# Mutating a minibinder against a Hoyosellaceae DUF3558 protein

The target is a DUF3558 domain-containing protein from Hoyosellaceae.

Target sequence: METRGLRRVGAGLAAALCVLLTACSDGAETEPEPQQDEPGQVDAAGLFFGECGGVSADELMQTTGISNVRLIERNSVGCRWEDPNFFGARASFSWYRGSPIGRERALVELSGRDVFDVSMQGPNGELHGFAGRGVGICEVSIESESDFFVWSVVFDQLSPPRDMCERVEALAEMTVTRAE

Starting minibinder: MRFDIPGVDPDDIYLLNSAELDDGSTAYLVAVRLPRGRYEGAYVIIEPDGSTEIRLDLAIVYEEEVERRR

In silico complex, binder last:
Amino acid sequence: METRGLRRVGAGLAAALCVLLTACSDGAETEPEPQQDEPGQVDAAGLFFGECGGVSADELMQTTGISNVRLIERNSVGCRWEDPNFFGARASFSWYRGSPIGRERALVELSGRDVFDVSMQGPNGELHGFAGRGVGICEVSIESESDFFVWSVVFDQLSPPRDMCERVEALAEMTVTRAE
Amino acid sequence: MRFDIPGVDPDDIYLLNSAELDDGSTAYLVAVRLPRGRYEGAYVIIEPDGSTEIRLDLAIVYEEEVERRR
Repeated sequence: METRGLRRVGAGLAAALCVLLTACSDGAETEPEPQQDEPGQVDAAGLFFGECGGVSADELMQTTGISNVRLIERNSVGCRWEDPNFFGARASFSWYRGSPIGRERALVELSGRDVFDVSMQGPNGELHGFAGRGVGICEVSIESESDFFVWSVVFDQLSPPRDMCERVEALAEMTVTRAE
Repeated sequence: MRFDIPGVDPDDIYLLNSAELDDGSTAYLVAVRLPRGRYEGAYVIIEPDGSTEIRLDLAIVYEEEVERRR
């Protein structure tokens, strides 16, 4: 019996599309320019990251260079792509809602990965986090208020690209720039 | 230490590392052996009140990495 695909995130589904906008814009008639979040215009406290981090399988493969993956899981905790080949590539997006990033860095360090700081520009200012580089894997974790998300990509173990973490950071930037 | 992960044979669980976290929890990094020479990483976190949280690290941990940490 295996426990693959079990919850990495207890609850906290990024299930809602446009909950942020739909809940407050029942008769929104104008959108001349984006402004700071206002009560009644933005119903959630923080950024809304789209399903699968707003990234399609084609974009995932284009950005990372991994190939032959297909979406194998989409649920309240995120999305997972897998190459059906035995040692093929994998990727996942996970959105931990209402969970501070707090101890996640320590967990990644426990795995022996090389951990370093990352930052990127979000819609409402700079977001911060860290990357964890391992053998043929890179994970990028980005904090947004009381949430964080993780992009994780497993590359070819025999010949991982030297810039694998830069590629995973690019996925995170897509997620961040597409967030609302 | 013996770990109880639902649905996993204890003989398939290998302790790779552990650390005490700032909130008083203890985190254990384990490898769970899968078919065909693969391993899946997991965290077993024991909270200060004794309760246990299990987090699956969906990244596959390869046999070479497991051996390096044994």

All structures and binding effects here are computed, and only experiments could confirm them.

## Step 1: L34Q and L56P

The binder mutations L34Q and L56P are together favored by the calculation. Neither position, in strands 2 and 4 respectively, holds a steady contact before or after, although L56 grazes target T3. The pose shifts, and binder R38 gains a hydrogen bond to the target's F86 backbone, while the binder's L58 backbone gains one to target R90. The benefit may therefore be indirect. Both mutations enter the incumbent, the best design so far.

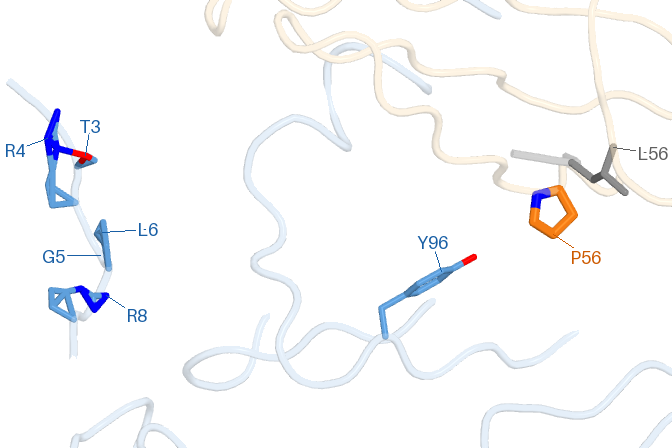
L56P near target T3, R4, G5 and L6, with the old side chain gray, the new one orange and target residues blue. Only one of the repeated predictions is pictured each time, with dashes for its possible hydrogen bonds; only those that persist from model to model count as bonds in the text.

## Step 2: E40Y and Y62N

With E40Y and Y62N, predicted affinity falls. On binder strand 3, E40 forms salt bridges with target R80 and R90, which tyrosine trades for a hydrogen bond to target E82. In the binder's loop, asparagine loses Y62's hydrogen bond and packing with target Q157. These losses seem to outweigh removing a negative charge near E82, and the incumbent stays.

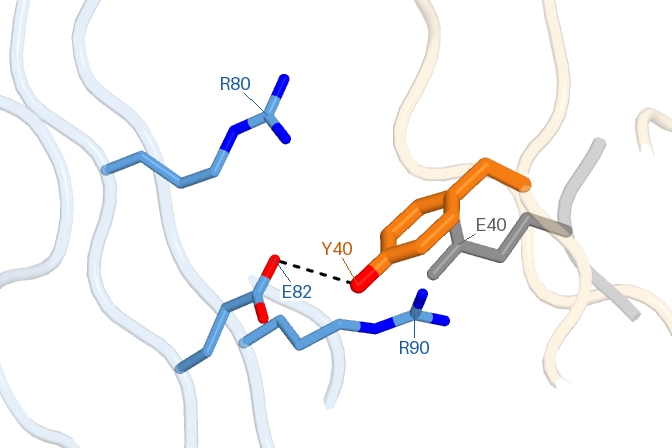
E40Y beside target R80, E82 and R90.

## Step 3: N17Y and A59Y

N17Y with A59Y is predicted to diminish binding sharply. On binder strand 1, Y17 still lies against target L110 but lacks asparagine's hydrogen bond to its backbone. Binder Y59 rests on target I137, where alanine made only glancing contact. The binder shifts and loses its E40 salt bridge to target R80, so the added bulk may be displacing it. Neither mutation is kept.

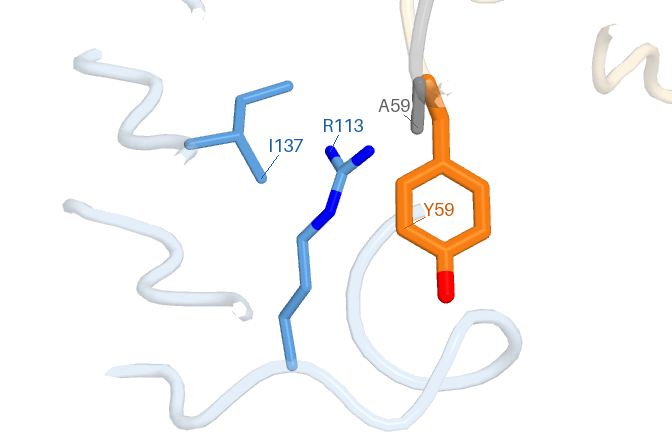
A59Y with target R113 and I137, the old binder superimposed on the new pose.

## Step 4: D23Q and E47K

D23Q plus E47K is predicted to be tolerated, with no clear gain. Both binder acids lose their salt bridges to target R103, and binder S25 and I45 also let go of it. These losses do not explain the neutral result, though exposed salt bridges often contribute little because water competes for the charges. The incumbent is unchanged.

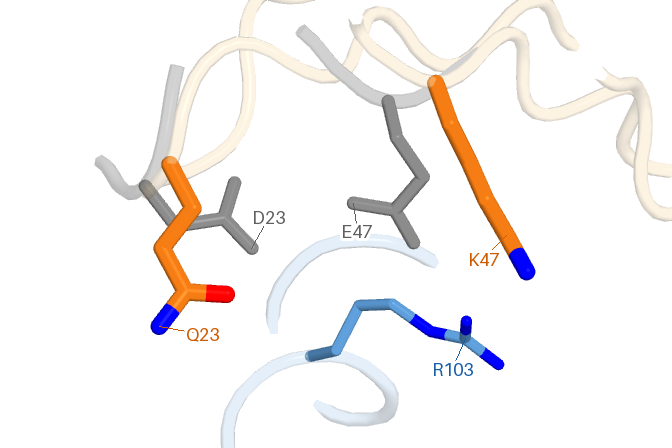
E47K and D23Q around target R103.

## Step 5: I45M and Y62R

Combining I45M and Y62R leaves predicted affinity about level. Methionine on binder strand 3 preserves the hydrophobic contact with target L107 but not the packing against target R103, and binder R62 gives up target Q157. In the shifted pose, a new salt bridge from binder R55 to target E139 may compensate. The pair is not adopted.

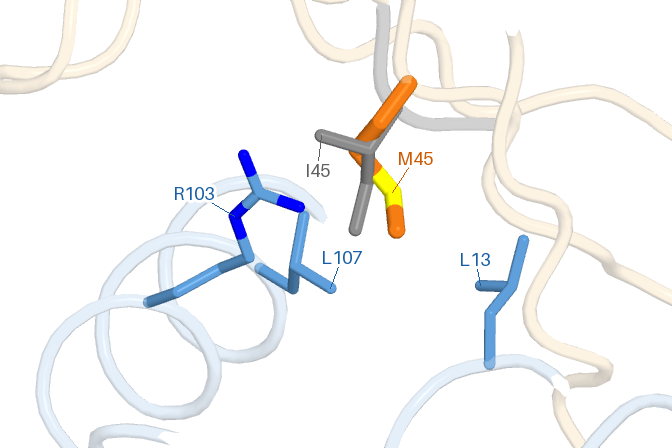
I45M among target L13, R103 and L107.

## Step 6: N17F and Y43E

The calculation strongly disfavors N17F with Y43E. In the incumbent, binder N17 and Y43 hydrogen-bond to the target backbone at L110 and L107 respectively, and cover this leucine patch on a helix. The variant cannot be placed reliably, so its contacts are unknown. Neither new side chain would ordinarily donate a hydrogen bond, and glutamate puts charge beside leucines, so either could be responsible. Both are dropped.

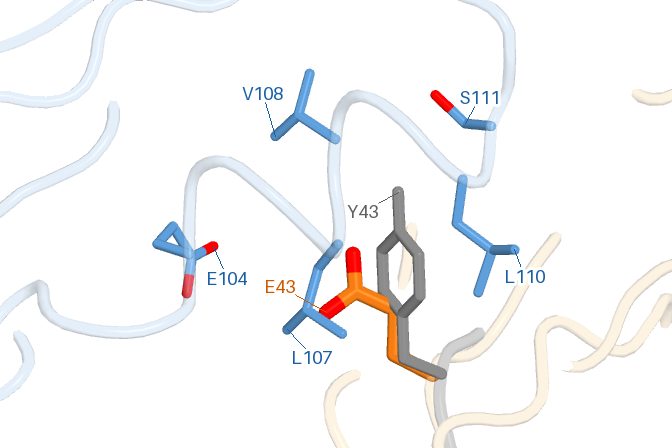
Y43E overlaid on the earlier pose, with target E104, L107, V108, L110 and S111.

## Step 7: Y43S and I45W

The Y43S, I45W variant is expected to be a much weaker binder, and is discarded. Again no trustworthy pose emerges. Serine is probably too short to replace tyrosine against target L107 and L110, while tryptophan may crowd the place where isoleucine meets target R103 and L107. The effects cannot be separated.

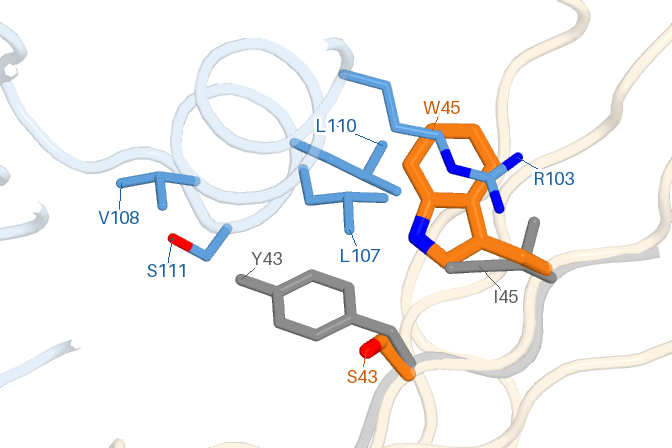
I45W and Y43S overlaid on the earlier pose, near target R103, L107, L110 and S111.

## Step 8: S25Q

S25Q alone makes little difference to predicted binding. The serine on binder strand 2 hydrogen-bonds to target R103, whereas the longer glutamine only brushes it, and binder D23 loses its salt bridge there too. As in step 4, individual polar contacts with this arginine appear dispensable. The incumbent keeps serine.

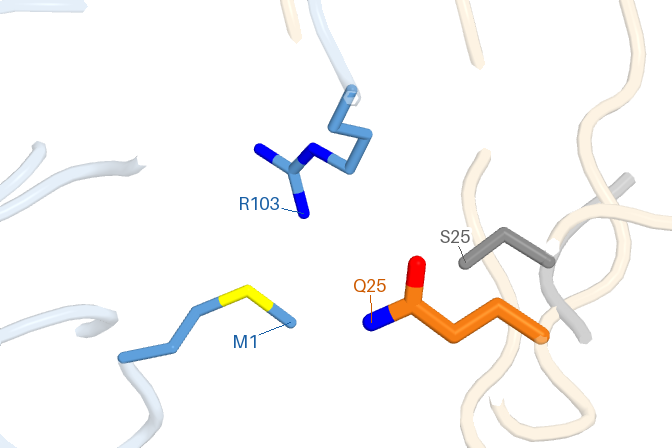
S25Q with target M1 and R103.

## Step 9: E40D and Y62S

E40D together with Y62S is neutral in the calculation. The shorter acid still pairs with target R90 but no longer with R80, and it avoids the like charge of target E82. Serine loses the contact with target Q157, while binder R36 picks up target F87. Compared with step 2, this hints that an acid suits position 40 better than tyrosine, although the partner mutations differ. Neither is carried forward.

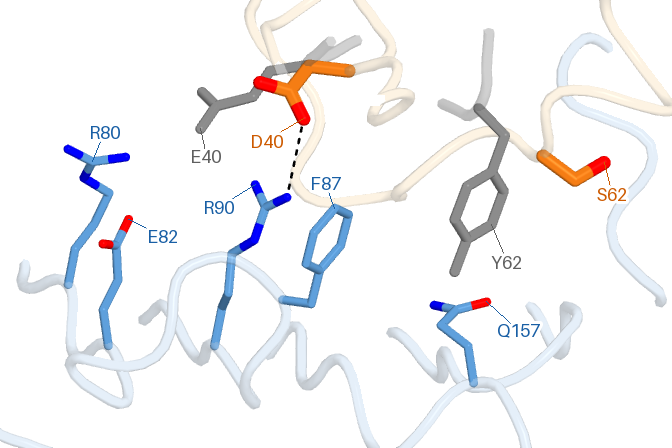
E40D and Y62S with target R80, E82, F87, R90 and Q157.

## Step 10: L29Y

L29Y is predicted to boost binding and joins the incumbent. Like leucine, tyrosine on binder strand 2 sits against target L110 and S111, and nearby binder Y43 now reaches S111 as well. The broader ring plausibly fills out the packing at the end of this target helix. The gain belongs to this mutation alone, and comes despite binder E40 losing its salt bridge to target R80.

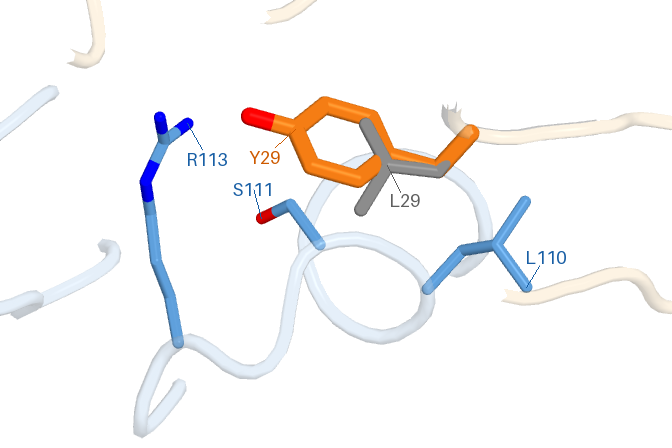
L29Y near target L110, S111 and R113, the old binder superimposed on the new pose.

## Step 11: R36L

Predicted affinity holds steady with R36L. The pose moves, but either side chain in this binder loop leans on target F86. That suggests the phenyl ring mainly needs a surface to rest against, with no special need for positive charge. The incumbent retains arginine.

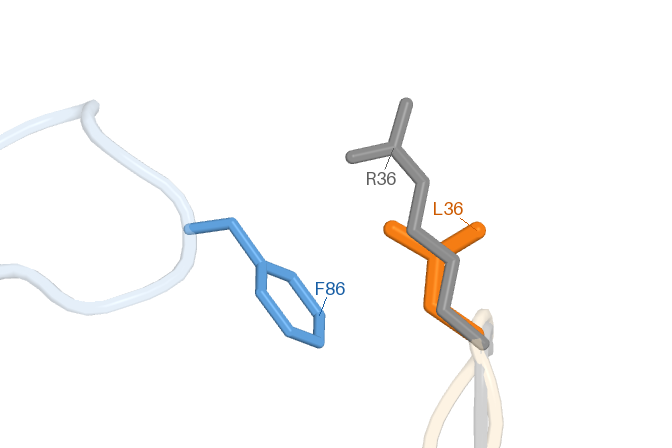
R36L beside target F86, the old binder superimposed on the new pose.

## Step 12: Y29L and P56I

Y29L with P56I is predicted to be severely damaging. Binder L29 still meets target L110 and S111, but binder Y43 loses its S111 contact, reversing step 10. Neither proline nor isoleucine at binder position 56 engages the target steadily. The size of the drop suggests a cost beyond the reversion, perhaps because proline shapes the backbone leading into the next loop. The pair is rejected.

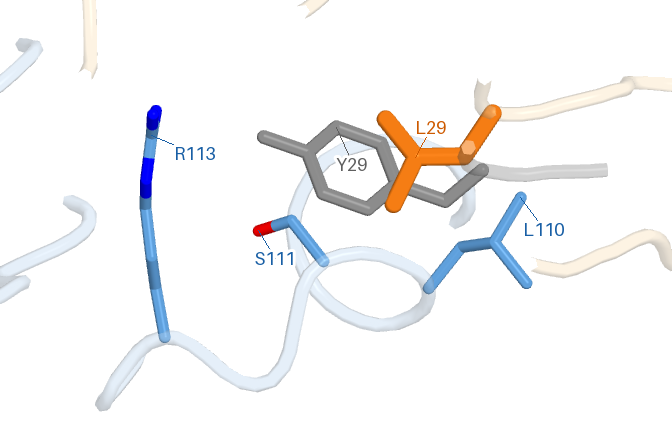
Y29L with target L110, S111 and R113.

## Step 13: Q34M

Q34M is neither favored nor disfavored by the calculation. In the current incumbent, binder Q34 hydrogen-bonds to the backbone of target R4. Methionine loses that bond, while binder Y62 gains packing against target Q157. The glutamine's bond thus seems unimportant or easily offset, but Q34 stays.

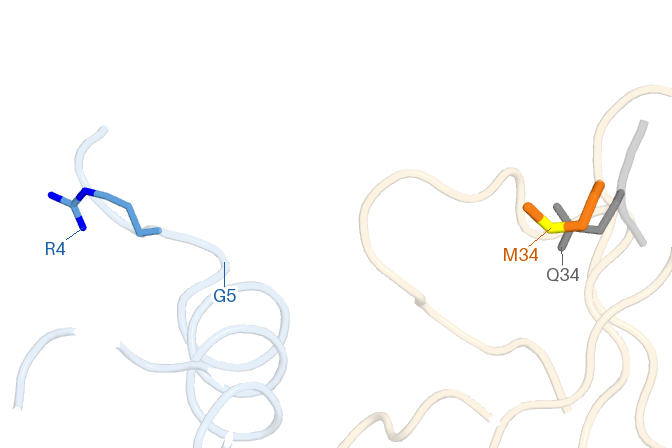
Q34M near target R4 and G5.

## Step 14: E40D and R55K

With E40D and R55K, predicted affinity rises, and both pass into the incumbent. Aspartate gives up glutamate's packing against target R7 and its salt bridge to target R90, which it now only skims. Lysine on binder strand 4 retains the salt bridge to target E104 but sheds arginine's contact with target Y96.

As the pose shifts, binder P35 settles against target F86 and binder I60 against target R90, so the smaller side chains may allow better seating. E40D was part of a neutral pair in step 9, but that different background does not isolate R55K as the cause.

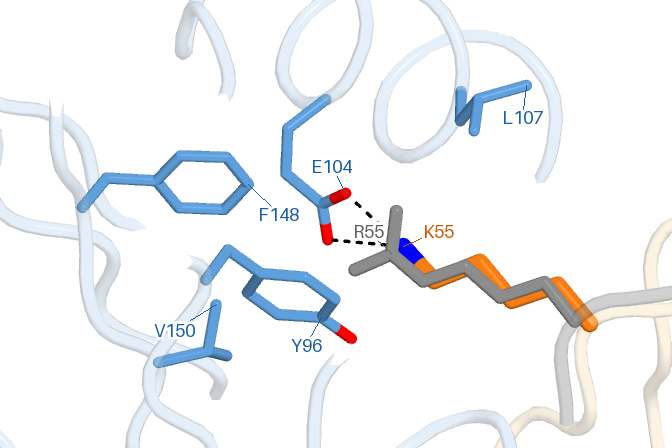
R55K among target Y96, E104, L107, F148 and V150.

## Step 15: Y29L and P56E

Pairing Y29L with P56E gives what is expected to be a weaker binder. Binder P56 by now nestles against target A16 and L20, and glutamate exchanges that nonpolar contact for a salt bridge to target R80. Binder Y43 again loses target S111, though it gains L110. The reversion alone might account for the decline, so glutamate's own effect is uncertain. The incumbent stands.

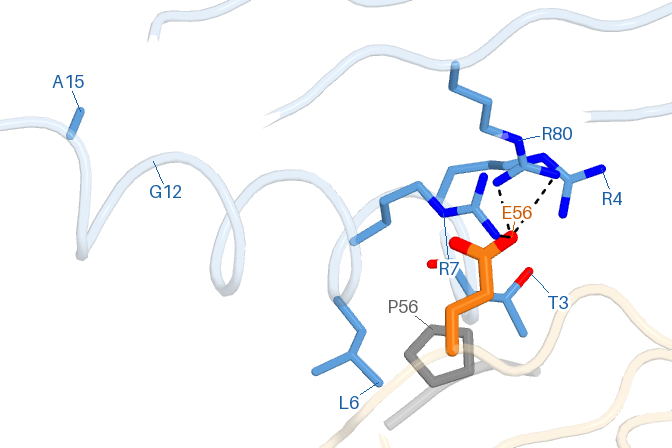
P56E with target R4, R7, A15 and R80.

## Step 16: A27E

A27E is disfavored by the calculation and set aside. The alanine on binder strand 2 lightly touches target L107 and L110. Glutamate adds a salt bridge to target R103 and packs against L107, but the pose moves and binder L21 and E53 lose their own contacts with R103. The larger acid probably disrupts an already well-occupied site.

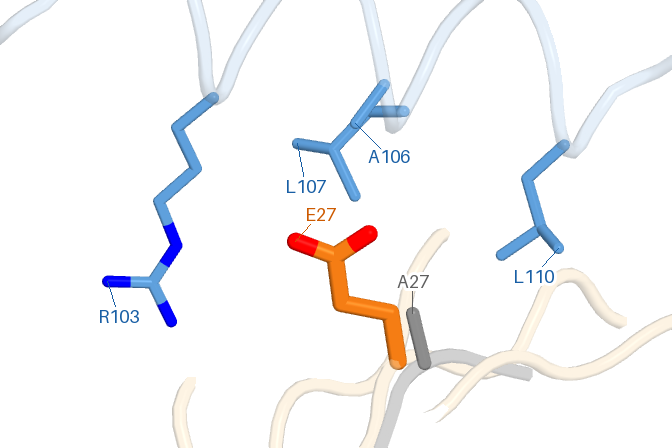
A27E facing target R103, A106, L107 and L110.

## Step 17: D57F and Y62P

Predicted binding weakens with D57F and Y62P. Phenylalanine replaces the salt bridge from binder D57 to target R113 with simple packing, while removing a like charge near target E139. Proline loses Y62's contact with target V135 and its hydrogen bonds to target Q157. The lost charge pair or a constrained binder loop could explain the result, and neither mutation is retained.

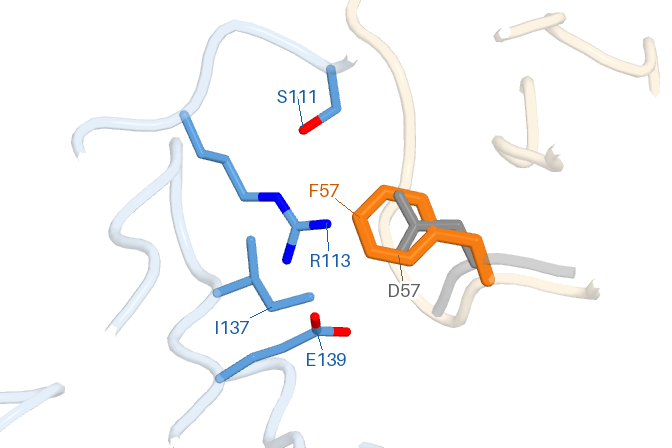
D57F with target S111, R113, I137 and E139.

## Step 18: Y62L

Y62L is predicted to be tolerated but does not displace the incumbent. Leucine makes only faint contact with target V135 and Q157, and its side chain cannot hydrogen-bond. Tyrosine's contacts therefore seem to add little, consistent with the neutral pairs in steps 5 and 9.

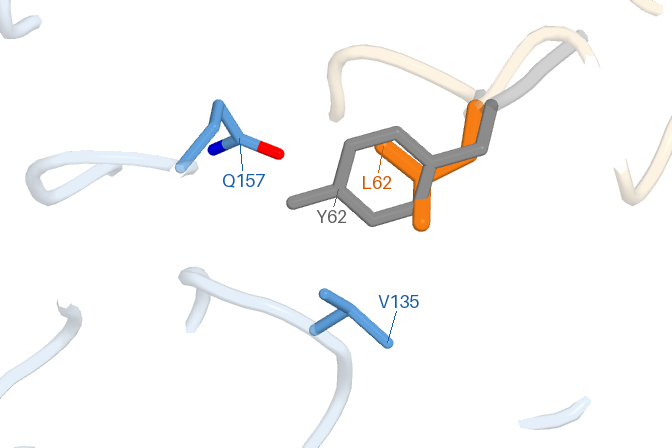
Y62L beside target V135 and Q157.

## The resulting design and the target's preferences

The best design comes from step 14 and carries L29Y, L34Q, E40D, R55K and L56P. It is expected to be a far stronger binder than the start, and its interface is modelled with confidence.

Final sequence: MRFDIPGVDPDDIYLLNSAELDDGSTAYYVAVRQPRGRYDGAYVIIEPDGSTEIKPDLAIVYEEEVERRR

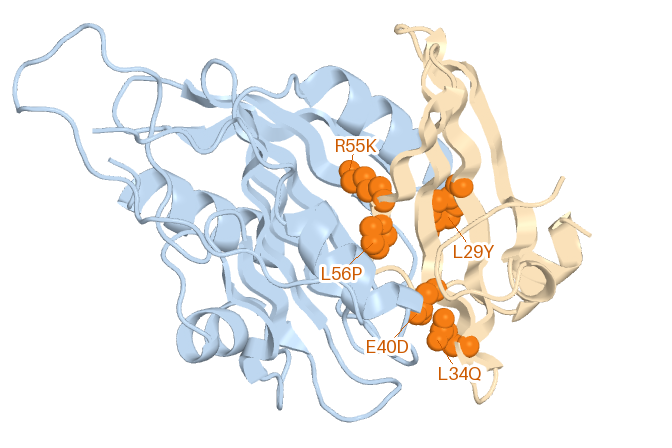
The final complex, with the target pale blue, the binder pale orange and side chains that differ from the start as orange spheres.

The predictions favor close packing and backbone hydrogen bonds along the target helix at L107, L110 and S111. Binder Y29 has the most direct support. The hydrogen-bond donors N17 and Y43, with a medium-sized hydrophobe at binder position 45, also look worth preserving, although they were changed only in paired mutations. Binder position 27 does better with alanine than glutamate, and the existing acids around target R103 appear partly redundant.

Elsewhere, the favored binder has K55 opposite target E104, D57 opposite target R113, aspartate at 40 and proline at 56. Its nonpolar L58, A59 and I60 cover the target's sheet around R90, I137 and V154, while its P35, R36 and R38 meet the target's F86 and F87 loop. Binder positions 25, 34, 36 and 62 each accept a substitution. The calculations argue against combining an aromatic at binder position 17 with changes at 43 or 59, against giving up Y29 or Y43, and against adding a salt bridge at the expense of existing packing.